The target was the putative lipoprotein VirB7 of a bacterial type IV secretion system.

Target sequence: MKKRYLIITVLILLLSGCNKVTKENYDKIESGMSYNEVVEVLGKPKGCSETLGISNCEWKNDDAMIAITFISNQVTIAVAHGLK

The site lay mostly across β-strands and an adjoining loop, with aliphatic side chains interspersed among small polar ones. The binder was an antibody Fv, numbered here sequentially along each chain rather than by an antibody convention.

Starting heavy-chain and light-chain sequences: VH: EVQLQESGPSLVKPSQTLSLTCSVTGDSKKSNDWSWIRKFPGNKLEYMGYIIQNGRTSYHPSLKSRISITRDTSKNQYYLQLNSVTTEDTATYYCARLIIDYWGQGTSVTVSS VL: DIVLTQSPATLSVTPGDSVSLSCRASQSVRFSLHWYQQKSHESPRLLIKYSSFRASGIPSRFSGSGSGTDFTLSINSVETEDFGMYFCQQINSNPFTFGGGTKLEIK

Backbone model:
Amino acid sequence: MKKRYLIITVLILLLSGCNKVTKENYDKIESGMSYNEVVEVLGKPKGCSETLGISNCEWKNDDAMIAITFISNQVTIAVAHGLK
Amino acid sequence: EVQLQESGPSLVKPSQTLSLTCSVTGDSKKSNDWSWIRKFPGNKLEYMGYIIQNGRTSYHPSLKSRISITRDTSKNQYYLQLNSVTTEDTATYYCARLIIDYWGQGTSVTVSS
Amino acid sequence: DIVLTQSPATLSVTPGDSVSLSCRASQSVRFSLHWYQQKSHESPRLLIKYSSFRASGIPSRFSGSGSGTDFTLSINSVETEDFGMYFCQQINSNPFTFGGGTKLEIK
Repeated sequence: MKKRYLIITVLILLLSGCNKVTKENYDKIESGMSYNEVVEVLGKPKGCSETLGISNCEWKNDDAMIAITFISNQVTIAVAHGLK
Repeated sequence: EVQLQESGPSLVKPSQTLSLTCSVTGDSKKSNDWSWIRKFPGNKLEYMGYIIQNGRTSYHPSLKSRISITRDTSKNQYYLQLNSVTTEDTATYYCARLIIDYWGQGTSVTVSS
Repeated sequence: DIVLTQSPATLSVTPGDSVSLSCRASQSVRFSLHWYQQKSHESPRLLIKYSSFRASGIPSRFSGSGSGTDFTLSINSVETEDFGMYFCQQINSNPFTFGGGTKLEIK
């Protein structure tokens, strides 16, 4: 009983994360948020470039894009294009 | 509003150490991430390095052996030290916020004997 | 190092003309490209961040576009105060680098 409930819960979570690159989710991003807090809202980024203390990450889906610069694991710059 | 002012010598002899100060006024408590940039004769810009809020630094590889960027947060000051200068280090030096939305006025430094 | 090549080196125009300035990166910088203006005897000023987003206080006649390796700064109806140097900068990879600049001058 518990094992089958857990399997169904995991499948639902995977399906519900299909498109998180939206205006609603972008509006939840605030200066000072951590990378992990952003990932909870937007999911994993398509990619990041890393330098000492600076991460430039991109989320992209079709024509929608969100770009976030983290300095010392804090959102410092967030920009977006094509959000619905 | 954040304002930045560079200060230091305008003339330095070859082989000496160039030392510059960036004094920050305004809301410096929100940002501790600062850069040094220089502009050579002929309008070439070089990003020299930066310091972030935990005190860690990143330097341009060509400068790494002779550059130091430090700070004194109690004075809201950031420092550039460049050792063993040559005439090739003649430039206008700027401090700026790491994202370079605020630049200082710039200070002109000539390296000449 | 990522090399940014700006073209043309000099652009001579009459006020009222519309112009485009090019910045090409030697490898992808995604959207991590900024544009700066520097007038004579002034410090550089941020115009465009992340390829296409105007910085605070920048007139709407300035716009940017592009991603990856090819970027454009456009100035619609150049005004007399727009003459000066324009630089692109990438912050995708260390060391951060600038382009060689485009001089916008009066014809």

All structures and effects on binding described here were computed, and none was measured in a laboratory.

At the outset, the heavy chain covered the target's Leu52, Ile54, Ile71 and Ser72. The light chain reached from target Ser49 and Asn56 across to Met65, Ala67, Ile77 and Val79. This Fv served as the current lead, against which a new design was judged.

The first design combined heavy-chain Arg56 to Glu with light-chain Ile91 to Phe, and the calculation favored it. Glu56 lay against target Leu52 as the arginine had. In CDR-L3, Phe91 kept the backbone hydrogen bond to target Asn56 and added side-chain packing there, although light-chain Tyr50 lost its own bond to that asparagine. The broader ring may have covered the strand better, but the charge reversal could also have contributed. Both substitutions entered the current lead.

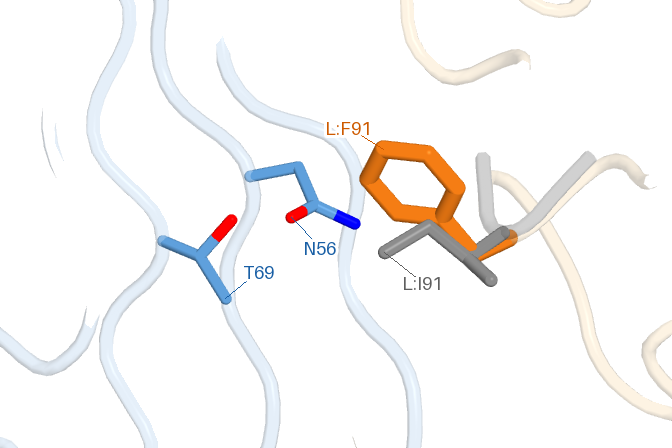
Light-chain Ile91 to Phe beside target Asn56 and Thr69, with the old side chain gray, the new one orange and target residues blue. These views use one predicted model apiece and draw its polar contacts as dashes; the text counts only contacts that most of the models share.

Heavy-chain Ile99 to Ser with light-chain Phe53 to Val made no appreciable difference to the calculation. Ser99, in CDR-H3, gave up the packing against target Ile77. In CDR-L2, Phe53 had spanned target Met65, Val79, Ala80 and His81, whereas valine reached only Val79. A restored bond from light-chain Tyr50 to target Asn56 may have offset some of the loss. Neither substitution was kept.

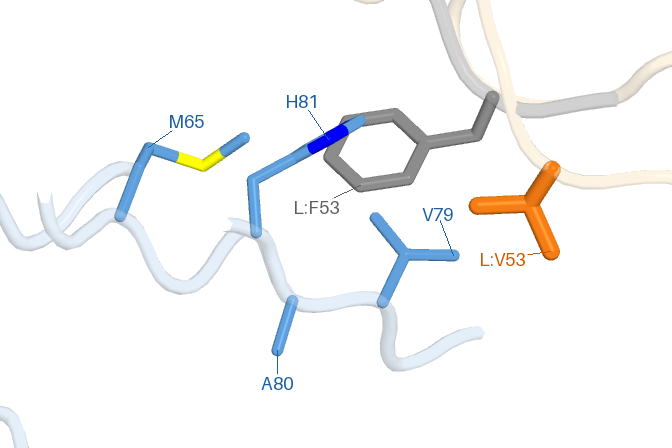
Light-chain Phe53 to Val, with target Met65, Val79, Ala80 and His81.

Heavy-chain Ile99 to Leu, paired with light-chain Tyr50 to Phe, was favored by the calculation and became the current lead. Leu99 leaned toward target Ile54 instead of Ile77. Phe50 gave up the tyrosine's hydrogen bonds to target Thr69 but stayed over Ala67, Ile77 and Val79, suggesting that this nonpolar patch needed the ring more than the hydroxyl. New bonds also joined heavy-chain Gln53 to target Gln74 and light-chain Asn94 to target Thr51. The gain could not be assigned to either substitution alone.

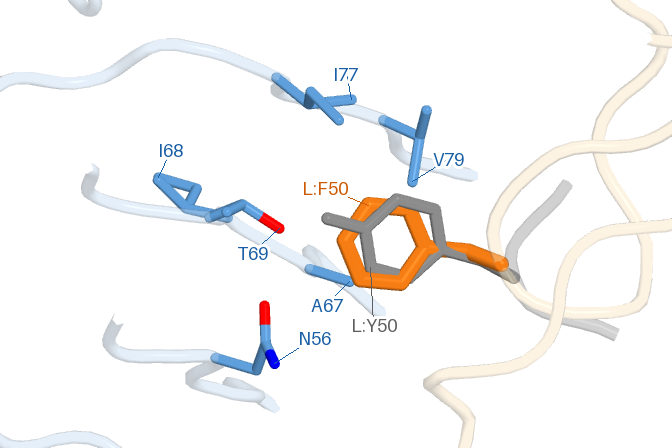
Light-chain Tyr50 to Phe among target Asn56, Ala67, Ile68, Thr69, Ile77 and Val79.

The calculation was indifferent to light-chain Ser32 to Ala. This CDR-L1 serine had only grazed target Ser49 and Asn56, and alanine still brushed Asn56, so the hydroxyl apparently did little. Nearby, light-chain Arg30 picked up a bond to the backbone of target Gly47. The current lead retained serine.

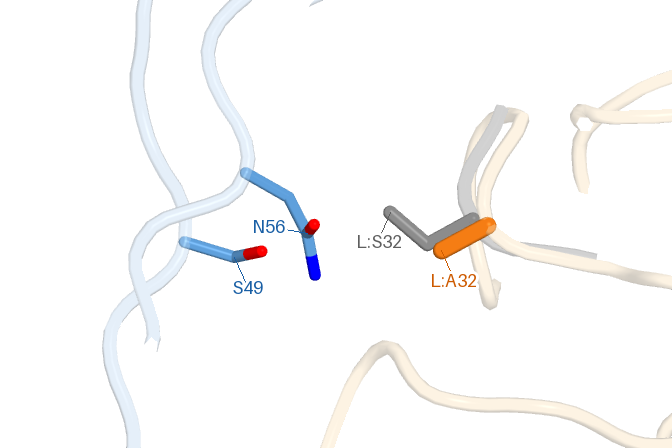
Light-chain Ser32 to Ala near target Ser49 and Asn56.

Light-chain Asn92 to Met together with light-chain Ser93 to His was disfavored. Methionine replaced a hydrogen bond to target Ser49 with simple packing, and His93 found no stable partner where serine had skimmed target Thr51. A serine hydroxyl is probably better served by an amide than by a nonpolar chain, though the histidine may have shared the blame.

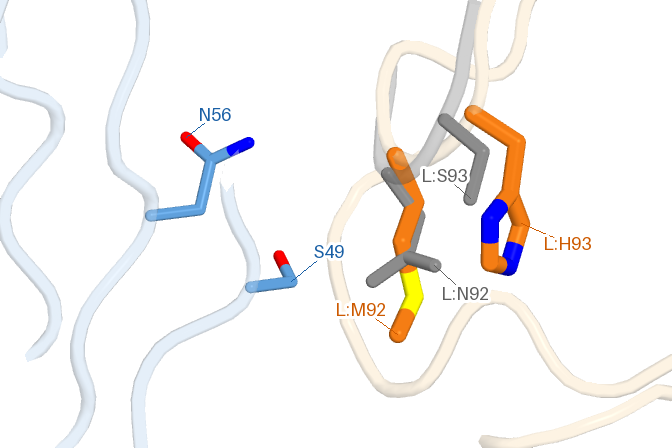
Light-chain Asn92 to Met and Ser93 to His, with target Ser49 and Asn56.

The calculation strongly disfavored light-chain Phe53 to Leu combined with light-chain Phe91 to Gly. Of the phenylalanine's partners, Leu53 retained only target Val79. Gly91 preserved the backbone bond to target Asn56 but had no side chain to cover it, and neighboring CDR-L3 contacts with target Thr51 disappeared. Since valine at light-chain 53 had been tolerated in another pairing, the glycine was the likelier culprit, perhaps leaving a cavity and a looser loop.

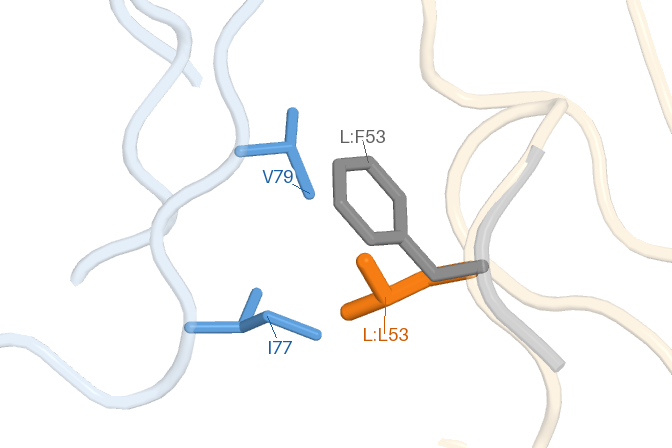
Light-chain Phe53 to Leu near target Ile77 and Val79, with the old binder superimposed on the new pose.

Tested alone, heavy-chain Leu99 to Arg was disfavored by the calculation. The arginine left target Ile54 and lay along Thr76 and Ile77. Serine had been accommodated here with little contact, so the trouble may have been a long, charged group in largely nonpolar surroundings more than lost packing.

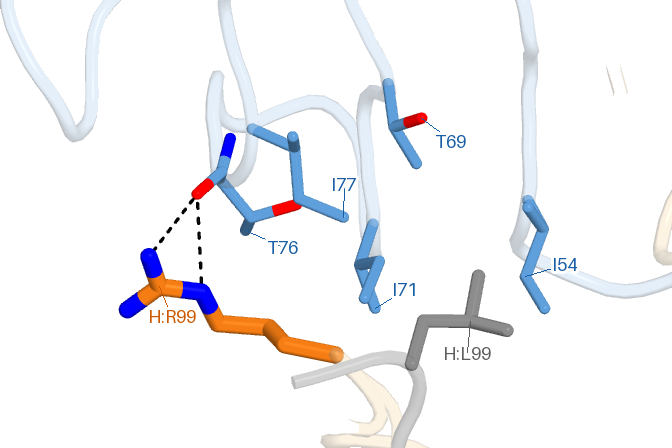
Heavy-chain Leu99 to Arg among target Ile54, Thr69, Ile71, Thr76 and Ile77.

Next door in CDR-H3, heavy-chain Leu98 to Ile was favored, and it was carried into the current lead. Leucine had touched both Ile54 and Ile71 of the target, while isoleucine kept only Ile71. Heavy-chain Leu99 also withdrew from target Ile54, and light-chain Asn94 lost its bond to target Thr51. The contacts therefore did not explain the gain; a β-branched residue may simply have suited the loop's conformation.

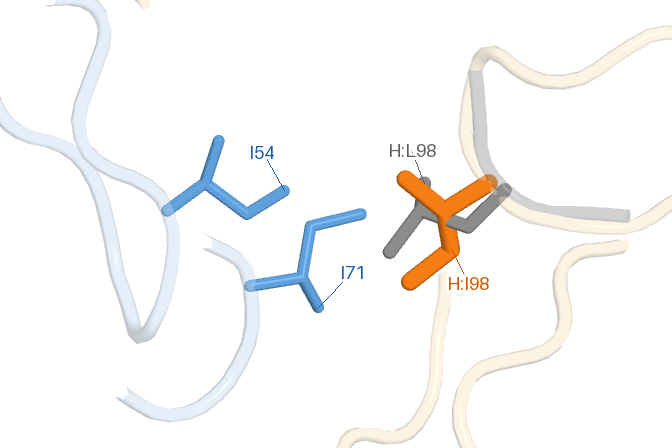
Heavy-chain Leu98 to Ile beside target Ile54 and Ile71.

Heavy-chain Tyr50 to Arg with light-chain Arg30 to Ile was heavily disfavored. In CDR-H2, the tyrosine had both bonded to the backbone of target Leu52 and rested against Ile54. Arginine kept that bond and added one to target Thr51, but lost the Ile54 packing. Ile30, in CDR-L1, could not reproduce the old side-chain bond to the backbone of target Cys48. Either loss could have outweighed the new polar contact.

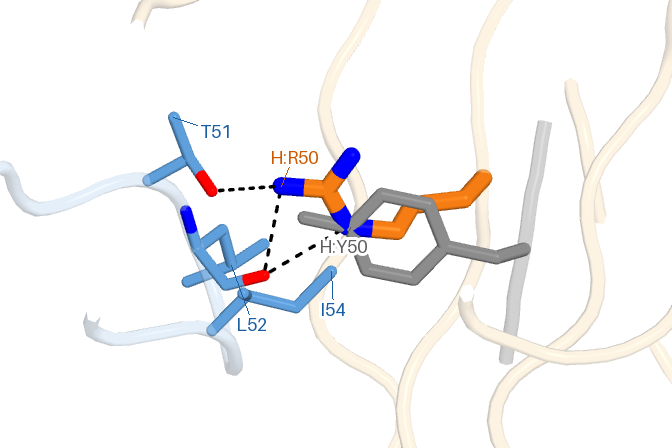
Heavy-chain Tyr50 to Arg, with target Thr51, Leu52 and Ile54.

Two conservative substitutions, heavy-chain Ile100 to Leu and light-chain Phe53 to Tyr, were together disfavored by a wide margin. Leu100 lost the isoleucine's hold on target Thr76. Tyr53 formed hydrogen bonds to the backbone of target Ala80 and His81 but no longer lay against Met65. Such bonds must displace water, and they may have repaid little of the lost nonpolar contact.

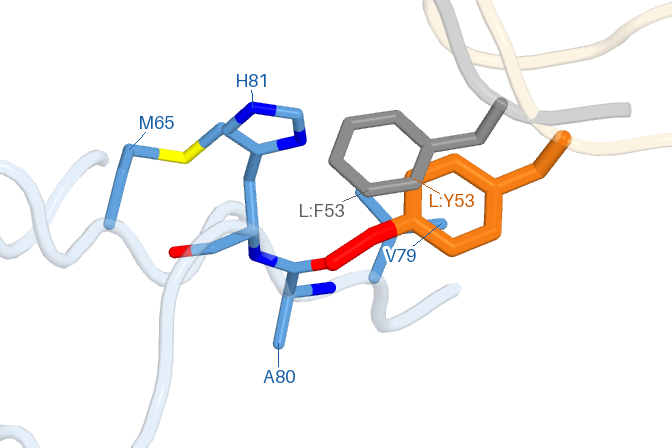
Light-chain Phe53 to Tyr near target Met65, Val79, Ala80 and His81.

Light-chain Phe53 to Ser plus light-chain Phe91 to Asp was also strongly disfavored by the calculation. Ser53 reached only target Val79. Asp91 hydrogen-bonded to target Asn56, but the earlier backbone bond and ring packing were gone, as was the bond from light-chain Asn92 to target Ser49. Partly burying a carboxylate where a ring had sat was probably costly.

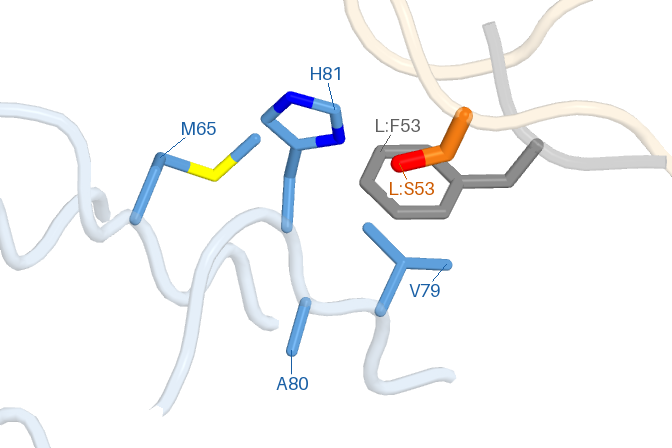
Light-chain Phe53 to Ser, with target Met65, Val79, Ala80 and His81.

In CDR-L1, light-chain Phe31 to Val and Ser32 to His gave a design that the calculation disfavored. Phe31 had stretched across target Glu58 and Met65, whereas valine made only glancing contact with Glu58. His32 pressed more closely against target Asn56 than serine had, but this seemingly could not make up for the missing ring.

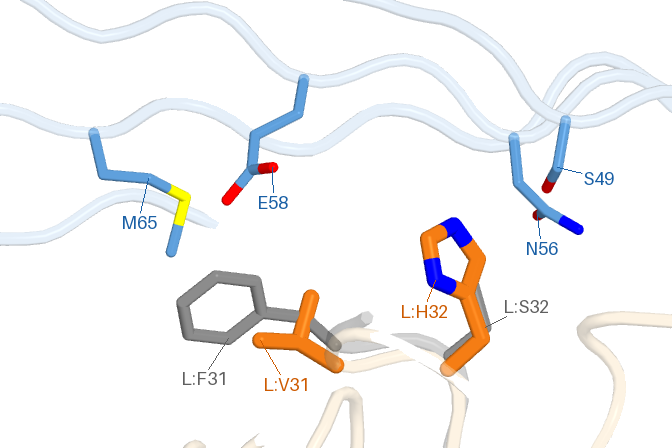
Light-chain Ser32 to His and Phe31 to Val, with target Ser49, Asn56, Glu58 and Met65.

Heavy-chain Ile52 to Leu was neither favored nor disfavored. The new CDR-H2 side chain settled against the target's loop residues Leu52 and Gly53, which isoleucine had only approached, while heavy-chain Gln53 lost its packing with target Ser72. The changes may have cancelled, and the current lead kept isoleucine.

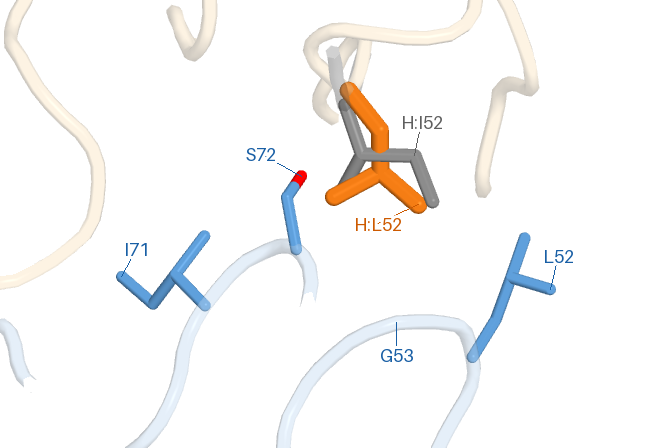
Heavy-chain Ile52 to Leu near target Leu52, Gly53, Ile71 and Ser72.

The calculation disfavored light-chain Arg30 to Phe with light-chain Phe53 to Trp. Phe30 traded the bond to target Cys48 for packing against Ser49, and Trp53 covered target Met65, Ala80 and His81 but missed Val79. The Fv shifted on the target, detaching heavy-chain Tyr50 from target Leu52 and Ile54, and heavy-chain Asp33 from target Ile71. The new rings may have fitted only at the expense of the heavy chain's seating.

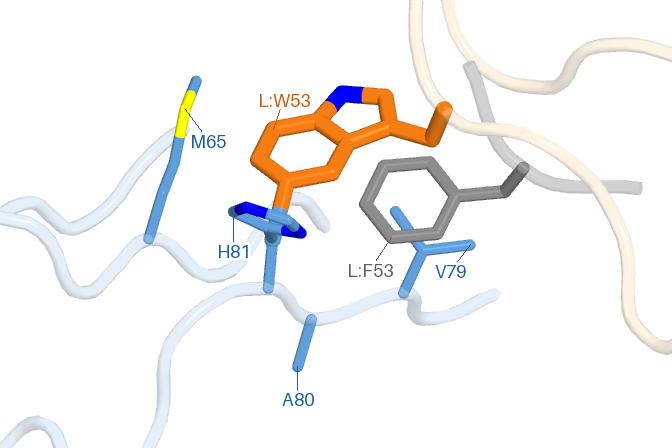
Light-chain Phe53 to Trp among target Met65, Val79, Ala80 and His81.

Heavy-chain Ile52 to Tyr, made alongside light-chain His34 to Phe, was sharply disfavored. Tyrosine made fuller contact with target Leu52, Gly53 and Ser72, but heavy-chain Gln53 switched its bond from target Gln74 to Ser72, and heavy-chain Ser58 and Ile100 lost their packing. Phe34 stayed as marginal to target Ile77 as histidine had been. The tyrosine may have crowded a space that accepted leucine, or Phe34 may have disturbed the pairing of the antibody domains.

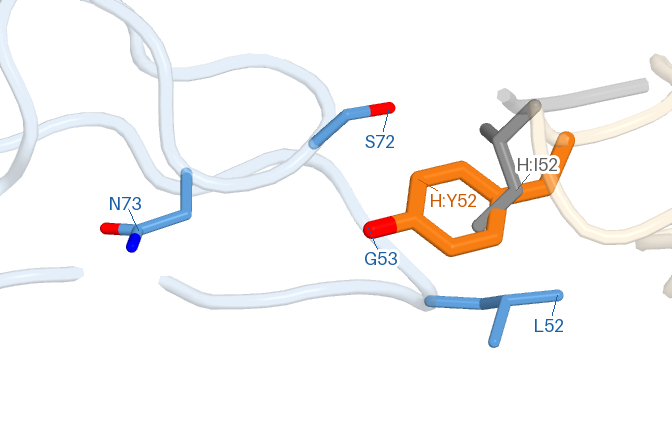
Heavy-chain Ile52 to Tyr beside target Leu52, Gly53, Ser72 and Asn73.

With light-chain Arg30 to Val and light-chain Phe53 to Leu, the design was strongly disfavored. Val30 forfeited the bond to target Cys48 and scarcely reached Glu58, while Leu53 again held only target Val79. Both ends of the light-chain footprint had thinned, and renewed CDR-L3 contacts with target Thr51 apparently did not compensate.

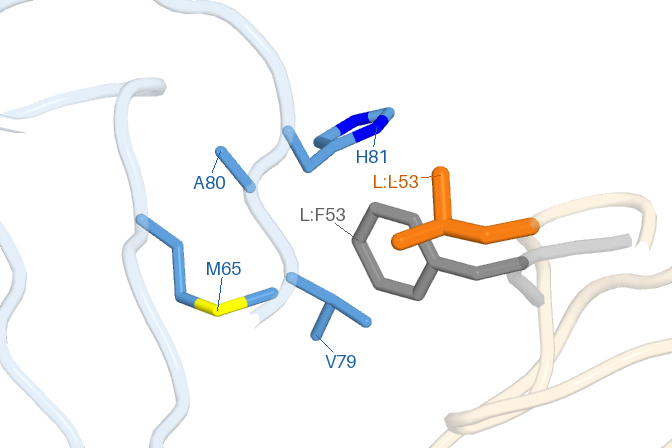
Light-chain Phe53 to Leu, with target Met65, Val79, Ala80 and His81.

Light-chain Asn94 to Leu and Phe96 to Thr, both in CDR-L3, were heavily disfavored as a pair. Leu94 lay against target Thr51 much as asparagine had, but Thr96 fell short of target Ile54, which the ring had covered. Heavy-chain contacts with target Ser72 and Thr76 also went. Uncovering the nonpolar Ile54 was a plausible cause.

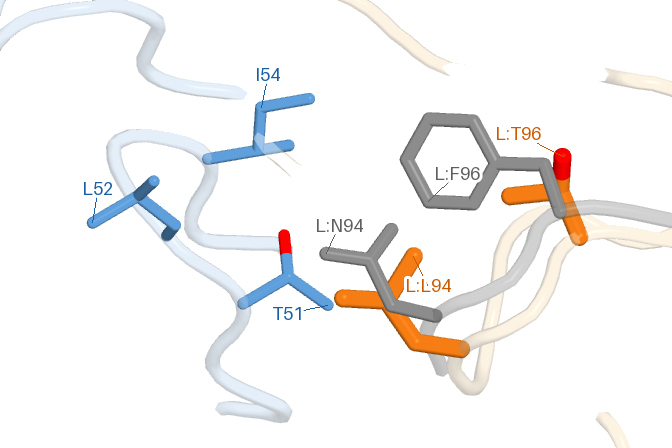
Light-chain Asn94 to Leu and Phe96 to Thr near target Thr51, Leu52 and Ile54.

Light-chain Phe53 to Leu with light-chain Phe96 to Trp was disfavored by a large margin. This time Leu53 reached target Val79, Ala80 and His81, missing only Met65, and Trp96 stayed against target Ile54. The local contacts explained little of so large a penalty. The bulkier indole, close to where the domains meet, may have nudged the heavy chain, which again lost packing with target Ser72 and Thr76.

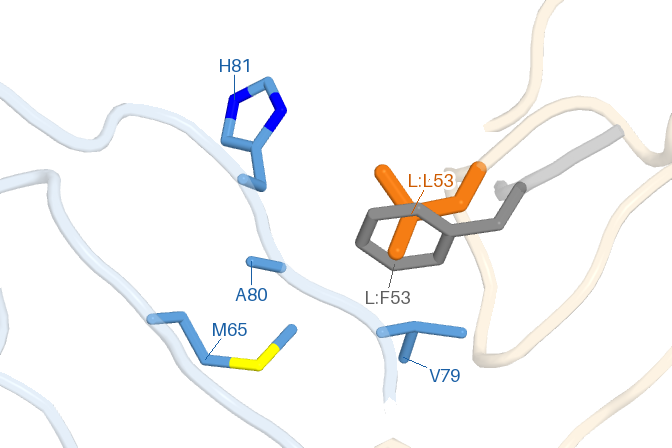
Light-chain Phe53 to Leu beside target Met65, Val79, Ala80 and His81.

The best design overall was the one completed by heavy-chain Leu98 to Ile. It also carried heavy-chain Arg56 to Glu and Ile99 to Leu, and light-chain Tyr50 to Phe and Ile91 to Phe. The calculation favored it strongly over the starting Fv and modelled its interface with confidence.

Final sequences: VH: EVQLQESGPSLVKPSQTLSLTCSVTGDSKKSNDWSWIRKFPGNKLEYMGYIIQNGETSYHPSLKSRISITRDTSKNQYYLQLNSVTTEDTATYYCARILIDYWGQGTSVTVSS VL: DIVLTQSPATLSVTPGDSVSLSCRASQSVRFSLHWYQQKSHESPRLLIKFSSFRASGIPSRFSGSGSGTDFTLSINSVETEDFGMYFCQQFNSNPFTFGGGTKLEIK

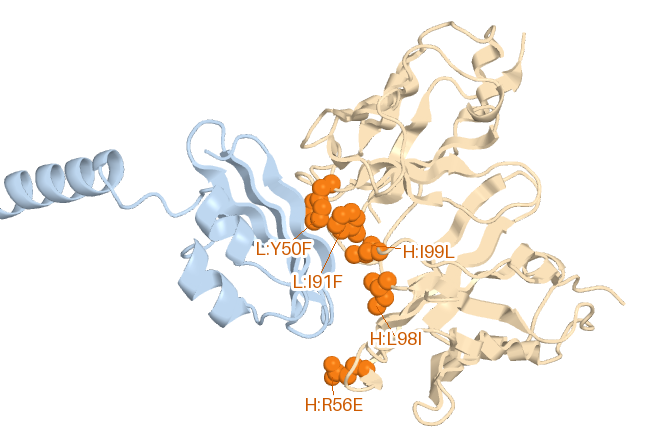
The whole final complex, with the target pale blue, the binder pale orange and side chains that differ from the start as orange spheres.

For this target, the predictions favored aromatic cover across the strands, mainly from light-chain phenylalanines: Phe31 over target Glu58 and Met65, Phe50 over Ala67, Ile77 and Val79, Phe91 over Asn56, and Phe96 over Ile54. Light-chain Phe53 spanned the target patch from Met65 to His81 and was never bettered, although it was never changed alone and a design with valine there held level. In CDR-H3, the preference was for uncharged aliphatic residues, with heavy-chain Ile98 against target Ile71, Leu at 99, and Ile100 against target Thr76.

Around these, the favored designs kept polar links from light-chain Arg30 and Asn92 to target Cys48 and Ser49, and from heavy-chain Asp33 and Gln53 to the target's Ser72 and Gln74 region. Heavy-chain Tyr50 supplied both a bond to the target's Leu52 backbone and a ring against Ile54.

The predictions argued against arginine at heavy-chain 99 and, less directly because the substitutions came in pairs, against glycine or aspartate at light-chain 91, nonpolar replacements for light-chain Arg30 or Asn92, smaller residues at light-chain 31 or 96, and bulkier rings at heavy-chain 52 or light-chain 53 and 96. They generally preferred a well-fitted nonpolar side chain to an extra hydrogen bond gained at the cost of packing.